Reading the interface of a minibinder against a halobacterial MarR regulator

The target is a MarR family transcriptional regulator from Halobacteria, or possibly one domain of it: MCRERNREPAWVAAVRLALLRGRVDVESVLAEANLGADHERTVEDVLRAMADRDLLERADGSDRYHPGPVLLESAPEPAARLNVSDGGVHRWGSHS

The starting design is a helical minibinder of 81 residues: RSTLDGFVHLAEEIVRMFAPTPEARRRGYRLIRRFRRAAARRLRRIAGESAPARDHILLNDRLRFLQSLGRFLQRAERAAQ

The two are predicted to dock like this:
Amino acid sequence: MCRERNREPAWVAAVRLALLRGRVDVESVLAEANLGADHERTVEDVLRAMADRDLLERADGSDRYHPGPVLLESAPEPAARLNVSDGGVHRWGSHS
Amino acid sequence: RSTLDGFVHLAEEIVRMFAPTPEARRRGYRLIRRFRRAAARRLRRIAGESAPARDHILLNDRLRFLQSLGRFLQRAERAAQ
Repeated sequence: MCRERNREPAWVAAVRLALLRGRVDVESVLAEANLGADHERTVEDVLRAMADRDLLERADGSDRYHPGPVLLESAPEPAARLNVSDGGVHRWGSHS
Repeated sequence: RSTLDGFVHLAEEIVRMFAPTPEARRRGYRLIRRFRRAAARRLRRIAGESAPARDHILLNDRLRFLQSLGRFLQRAERAAQ
């Protein structure tokens, strides 16, 4: 059975999480994009492709990602600094 | 000094990665150019705002554009199947 890939909600969510929270993983992307667990492979593929293009950067020895050089150049200065500190992202990216 | 050029680069990479046809890619680039012009006008209008307020407005504009670009690319992919 072929499922729709839904790559677009996945990469939109990944960019939001990277810019607003400074960290991205498969579980958080599934939740942010409102995708079920059957999309896990799709999300993994999207994050890997984004890392190959320097939009994300994979943390050593894990399945977690951080903003990559290309993505960091795209952010207003506070978001870029918040990524470095990691502690202040919530004020900018509150989903409520 | 603006992060707008960096954001345009990010959006162009996304179009390059996910546009399914040359036509969709060209149209994606057109959307990005339109956004760039509108974003430049926005920067001029908000020049008098505080730095935190400007950064918040710009981030939200860019996130909204990424959502729209994602919906466009999703439609293009479905049409190509």

Every structure here is computed, and every change in binding is a prediction rather than a measurement.

The binder meets the target with its first and third helices. The site offers a nonpolar surface around target W11, V15, L20 and L55, with target S74, A75 and P76 on one flank and charged residues, including target R7, E8 and R53, at the edges. Each round edits the binder and compares the variant with the parent sequence, meaning the best design so far.

We begin in helix 3, where binder E77 forms a salt bridge with target R7 but also lies near the like charge of target E8. What does E77R do to binding strength?

Result: Predicted binding strength increases greatly, and E77R enters the parent sequence. The arginine forms a salt bridge with target E8 and a hydrogen bond to the backbone of target E4. Turning repulsion into attraction probably outweighs losing both the old bridge and the hydrogen bond from binder Q74 to target N6.

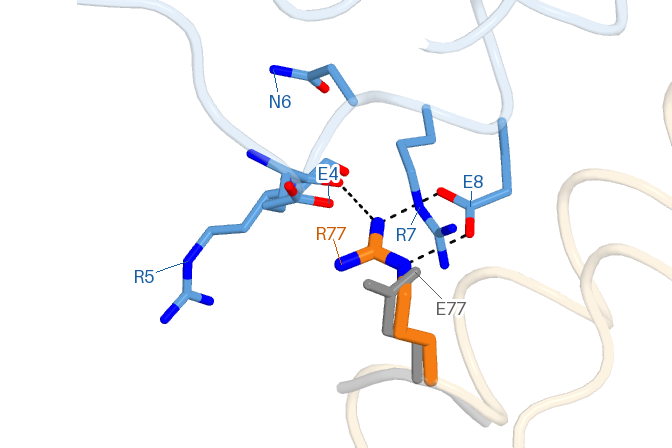
E77R beside target E4, R5, N6, R7 and E8, with the old side chain gray, the new one orange and target residues blue. The close-ups each come from a single predicted structure, whose polar contacts are dashed; the description keeps to bonds found in a majority of the models.

In the same helix, binder R62 grazes target S74 and binder L69 rests on target W11. Does R62G+L69P retain, exceed or fall short of the parent's binding?

Result: It falls far short in the prediction, with no reliable bound arrangement. Proline probably disrupts the helix, and glycine may loosen it too, but their effects cannot be separated.

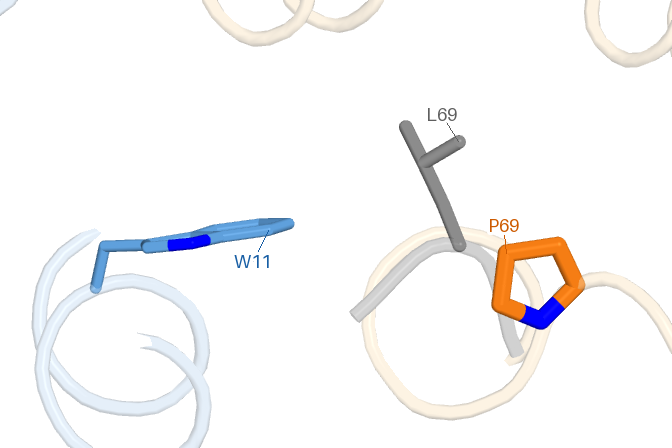
L69P near target W11, with the variant laid onto the earlier design's pose.

Binder R1, in the opening loop, has no stable partner, while T3 in helix 1 lies against target S74, A75 and P76. Does R1Q+T3H make the binder stick better?

Result: No, predicted binding is worse. The histidine keeps target A75 and P76 but loses S74, the glutamine finds no partner, and binder R77 loses its bond to target E4. A compact threonine may fit here better, though neither edit is tested alone.

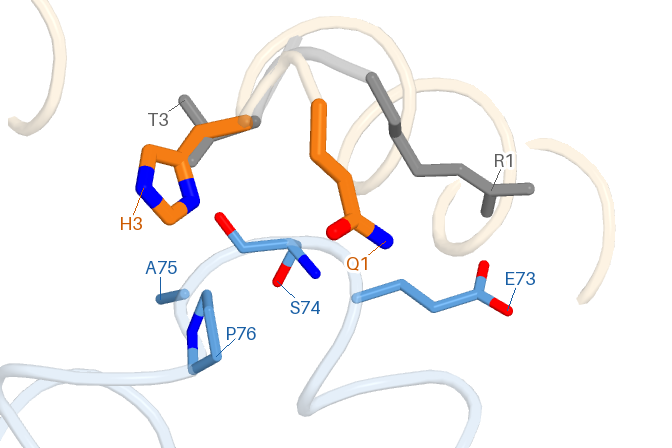
R1Q+T3H with target E73, S74, A75 and P76.

In helix 3, binder G70 lightly touches target E8, W11 and V12, and binder Q74 leans on target E8. How does G70F+Q74K affect binding strength?

Result: Computed binding strength drops sharply, and the binder has no convincing placement. The ring may crowd the target, the lysine may be a poor substitute for glutamine, or both.

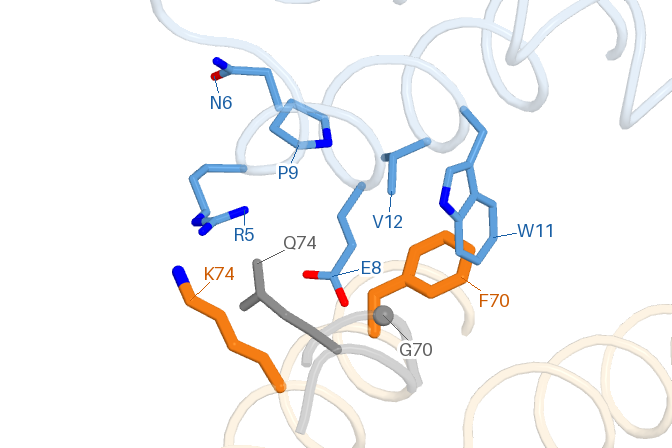
G70F+Q74K with target R5, N6, E8, P9, W11 and V12.

Toward opposite ends of helix 3, binder D55 forms a salt bridge with target R81 and binder Q74 contacts target E8. Does D55L+Q74F match, beat or trail the parent sequence?

Result: It is predicted to trail by a wide margin. The leucine meets target P76 and E77 in place of the bridge, and the phenylalanine stays against target E8. Binder H9 loses a hydrogen bond to target E73, and binder L69 leaves target W11. A nonpolar ring beside a glutamate may be costly, but either edit could contribute.

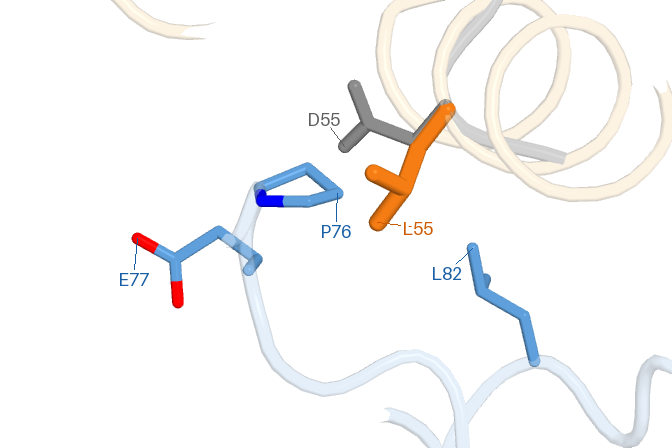
D55L near target P76, E77 and L82, with the old binder laid onto the new pose.

Binder N60 makes no lasting target contact, while L63, a turn along helix 3, sits against target R16 and L20. Does N60D+L63F tighten the hold?

Result: No, modelled binding weakens. The phenylalanine adds target L19 and the aspartate stays unengaged. Binder E13 gains target L55, while binder L69 loses target W11. The larger ring may alter how the helix sits, though the added charge could also matter.

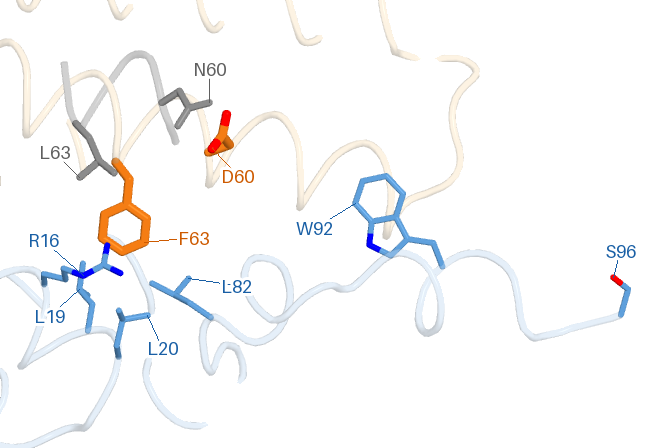
N60D+L63F with target R16, L19, L20, L82, W92 and S96.

Nearby, binder L59 rests on target L20. What is the impact of L59I, which only moves a branch in the side chain?

Result: Predicted binding strength decreases. The isoleucine merely brushes target L20 and P76, suggesting that leucine's shape fits this nonpolar patch better.

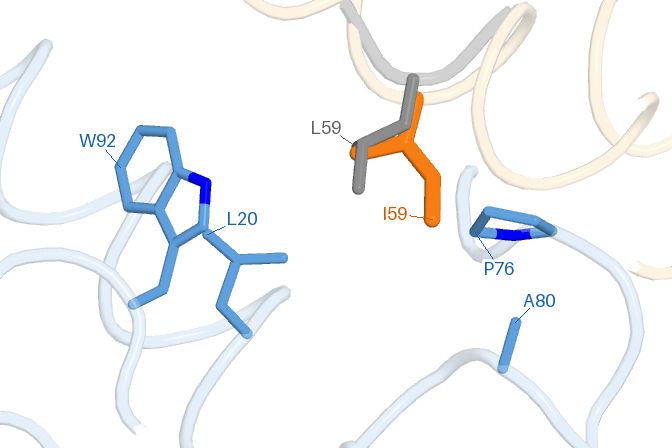
L59I with target L20, P76, A80 and W92.

In helix 1, binder L10 nestles against target L55 and V70. Where does L10I stand relative to the parent sequence?

Result: It falls far below in predicted binding, and no dependable complex emerges. Branching next to the backbone may spoil a close fit, and it also suits a helix less well.

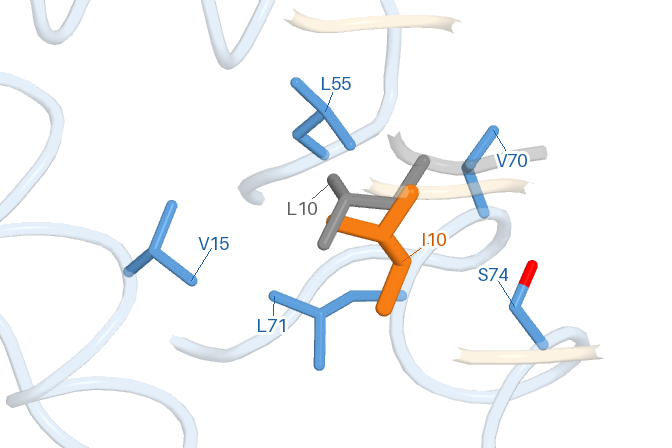
L10I with target V15, L55, V70, L71 and S74.

Binder L66, midway along helix 3, contacts target V15. Does L66A help the binder stick?

Result: No, predicted binding is much worse, and the binder's position becomes uncertain. Alanine suits helices, so the likelier cause is the loss of nonpolar bulk in the middle of the interface.

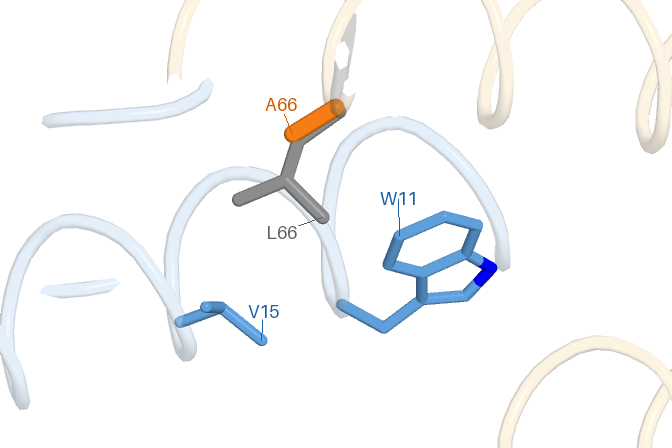
L66A near target W11 and V15, with the variant laid onto the earlier design's pose.

Binder Q74 lies against the acidic target E8. What happens to binding strength with Q74R alone?

Result: It decreases steeply in the prediction. The arginine touches target E8 without forming a salt bridge, and binder R77 loses its bond to the backbone of target E4. The position may need a smaller, neutral polar group; a nearby opposite charge does not guarantee a useful pair.

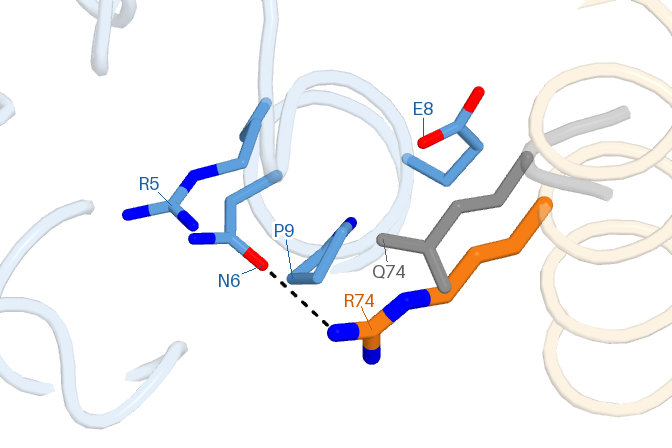
Q74R with target R5, N6, E8 and P9.

Binder I14 in helix 1 presses on target W11, while binder H56 in helix 3 has no consistent partner. Does I14G+H56R retain, exceed or fall short of the parent's binding?

Result: It exceeds it in the prediction, and both edits join the parent sequence. The glycine only skims target W11, and the arginine brushes target L82 and V84. Binder M17 moves from target L55 to W11, while binder L10 gains target V15 and binder E13 gains target L55. Binder L69 loses target W11, and binder R77 its bond to target E4. Removing bulk may let helix 1 settle differently, but neither edit can take the credit alone.

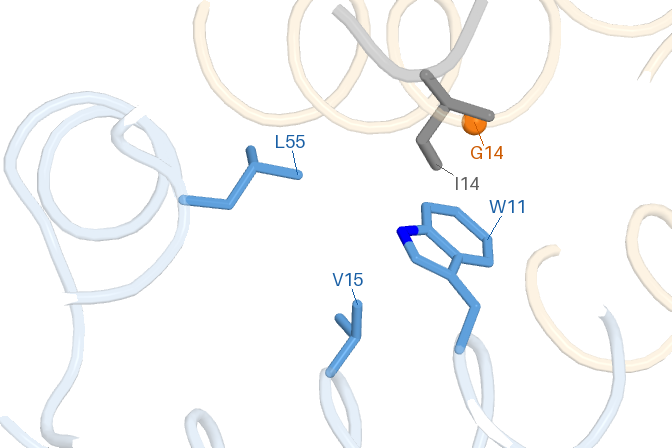
I14G with target W11, V15 and L55.

Binder G70 now makes glancing contact with target E8, V12 and W92. Does G70A improve the grip?

Result: No, predicted binding stays roughly where it was, and the parent keeps glycine. The alanine rests on target E8, so there seems to be room for a methyl group but little reward for it.

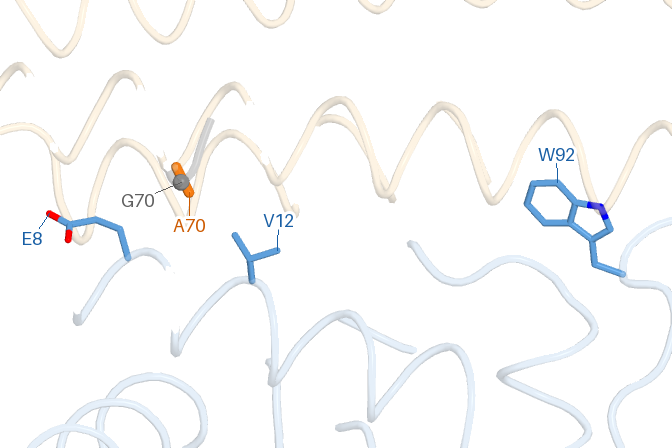
G70A with target E8, V12 and W92.

In helix 1, binder F18 lies across target R7, E8 and W11. How does F18Q change binding strength?

Result: Computed binding strength falls greatly. The glutamine keeps target E8 and W11 but loses R7, and binder E13 leaves target L55. A broad ring probably covers the tryptophan and the carbon stems of the charged residues better than an amide can.

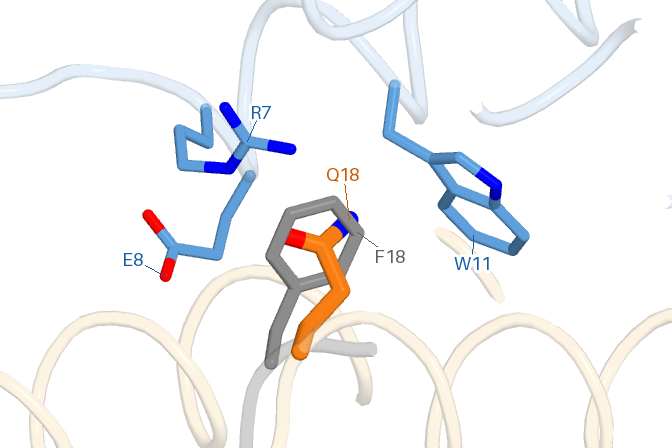
F18Q with target R7, E8 and W11.

Binder Q81, in the loop at the chain's end, just reaches target R3. Does Q81M come out above, below or level with the parent sequence?

Result: It is predicted to be about level, and is not kept. The methionine finds no steady partner, which suggests that this position contributes little.

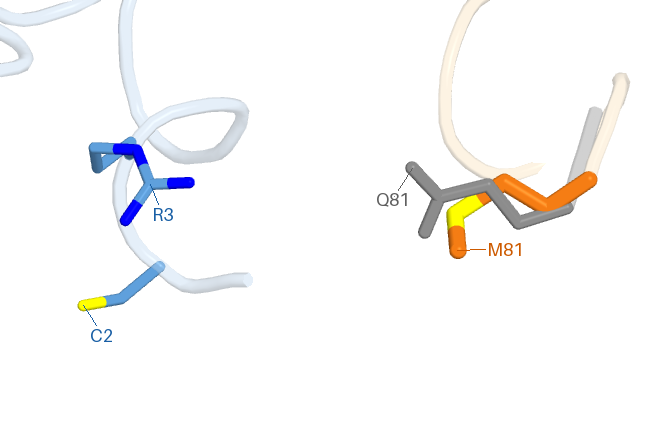
Q81M with target C2 and R3.

Binder G6 in helix 1 grazes target V70, E73 and S74, and binder L59 now contacts target V84. Does G6T+L59F make the binder stick better?

Result: No, modelled binding is worse. The threonine settles against target E73 and S74, and the phenylalanine against target L19, L20 and P76. These added contacts do not explain the decline, and either edit may be responsible.

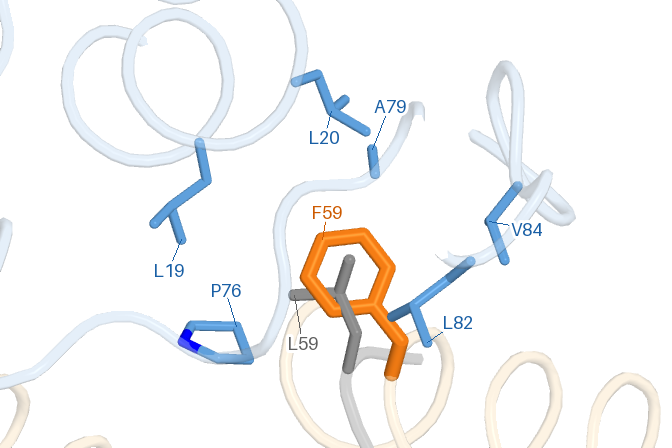
L59F with target L19, L20, P76, A79, L82 and V84.

Binder F7, also in helix 1, touches target S74 only lightly. What effect does F7H have?

Result: Predicted binding strength decreases. The histidine makes the same faint contact, but binder R62 loses its hydrogen bond to the backbone of target S74. The phenylalanine may therefore help indirectly, by positioning its neighbours.

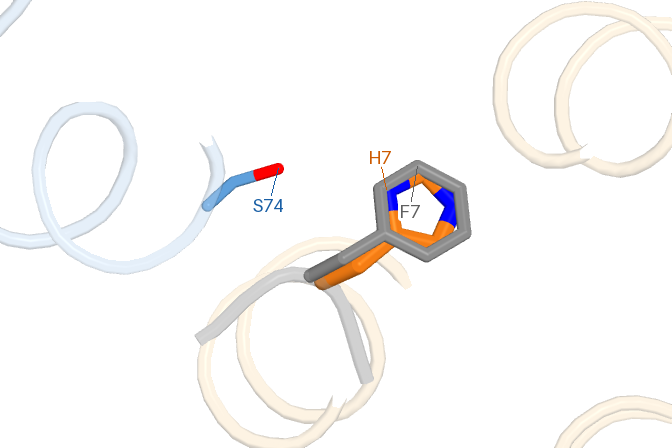
F7H with target S74.

Binder E13 in helix 1 forms a salt bridge with target R53 and touches target L55. Binder Q74 hydrogen-bonds to target N6 and rests on target E8 and W92. Does E13F+Q74R equal, surpass or fall short of the parent sequence?

Result: It falls far short in computed binding. The phenylalanine contacts target R53 and L55 but cannot form the bridge, and the arginine keeps only the bond to target N6. Binder H9 loses target V70, and binder M17 loses target A49 and R53. Q74R was damaging alone, so the cost of the lost bridge is unclear.

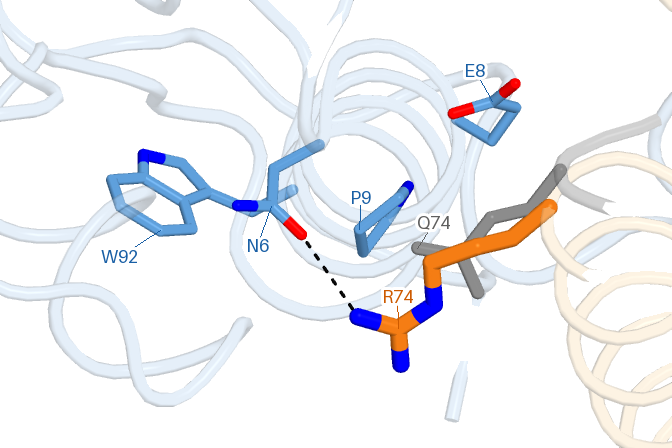
Q74R with target N6, E8, P9 and W92.

Binder D55, early in helix 3, now lies against target L82. Does D55Y give a better hold?

Result: Yes, predicted binding improves, and D55Y joins the parent sequence. The tyrosine rests on target P76 and the binder shifts. Binder L58 also reaches that proline, binder T3 hydrogen-bonds to the backbone of target A75, and the backbone of binder G6 bonds to target S74. Binder H9, L10 and E13 lose target V70, V15 and L55, respectively. Aromatic rings pair well with proline, which may favor the new seating. Leucine also reached this proline, but Q74F obscured its effect.

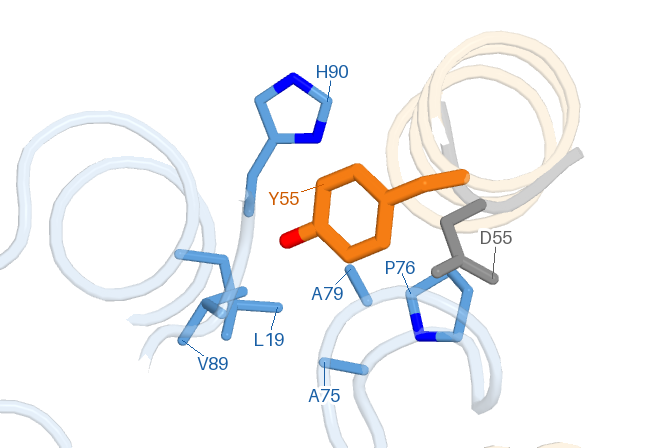
D55Y near target L19, A75, P76, A79, V89 and H90, with the old binder laid onto the new pose.

In helix 3, binder L66 sits against target W11 and V15, and binder L73 brushes target E8. What does L66H+L73F do to binding strength?

Result: Predicted binding strength decreases. The histidine keeps both partners, hydrogen-bonds to target W11 and adds target V12, while the phenylalanine remains peripheral. Binder L10, M17 and Q67 gain contacts, but binder R77 no longer lies against target E8. Burying a polar ring may cost more than its bond repays, although L73F could share the blame.

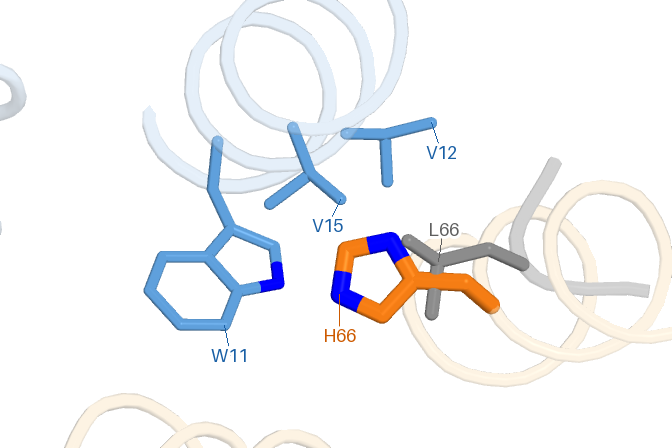
L66H with target W11, V12 and V15.

The best design overall carries E77R+I14G+H56R+D55Y and is predicted to bind far better than the start, with a confidently modelled interface: RSTLDGFVHLAEEGVRMFAPTPEARRRGYRLIRRFRRAAARRLRRIAGESAPARYRILLNDRLRFLQSLGRFLQRARRAAQ

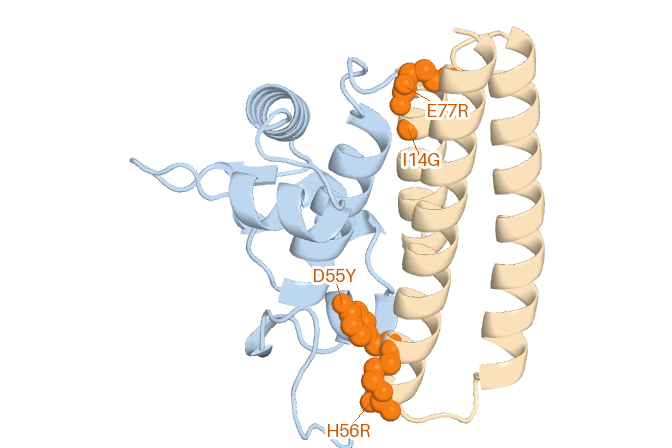
The whole final complex, with the target pale blue, the binder pale orange and the side chains that differ from the start as orange spheres.

What, then, does this target want? At the centre, the predictions favor nonpolar side chains of particular shapes: binder L10 against target W11, L55 and L71, binder L66 against target W11 and V15, and binder F18 across target R7, E8 and W11. Leucines at binder 59 and 63 extend that surface to target L19 and L20. Glycine at binder 14 and arginine at 56 are supported only as a pair.

At the polar edge, the predictions favor arginine at binder 77, pairing with target E4 and E8, and glutamine at binder 74, bonding to target N6. Binder E13 keeps its salt bridge with target R53. Around target S74 to P76, the favored binder residues are tyrosine at 55 and phenylalanine at 7, with T3 and R62 bonding to the target's backbone.

The predictions argue against isoleucine at binder 10 or 59, a small side chain at 66, an amide at 18, arginine at 74 and an acid at 77. Less directly, they also discourage proline within helix 3, a polar ring at 66, and extra bulk at 59 or 63, even where it adds contacts.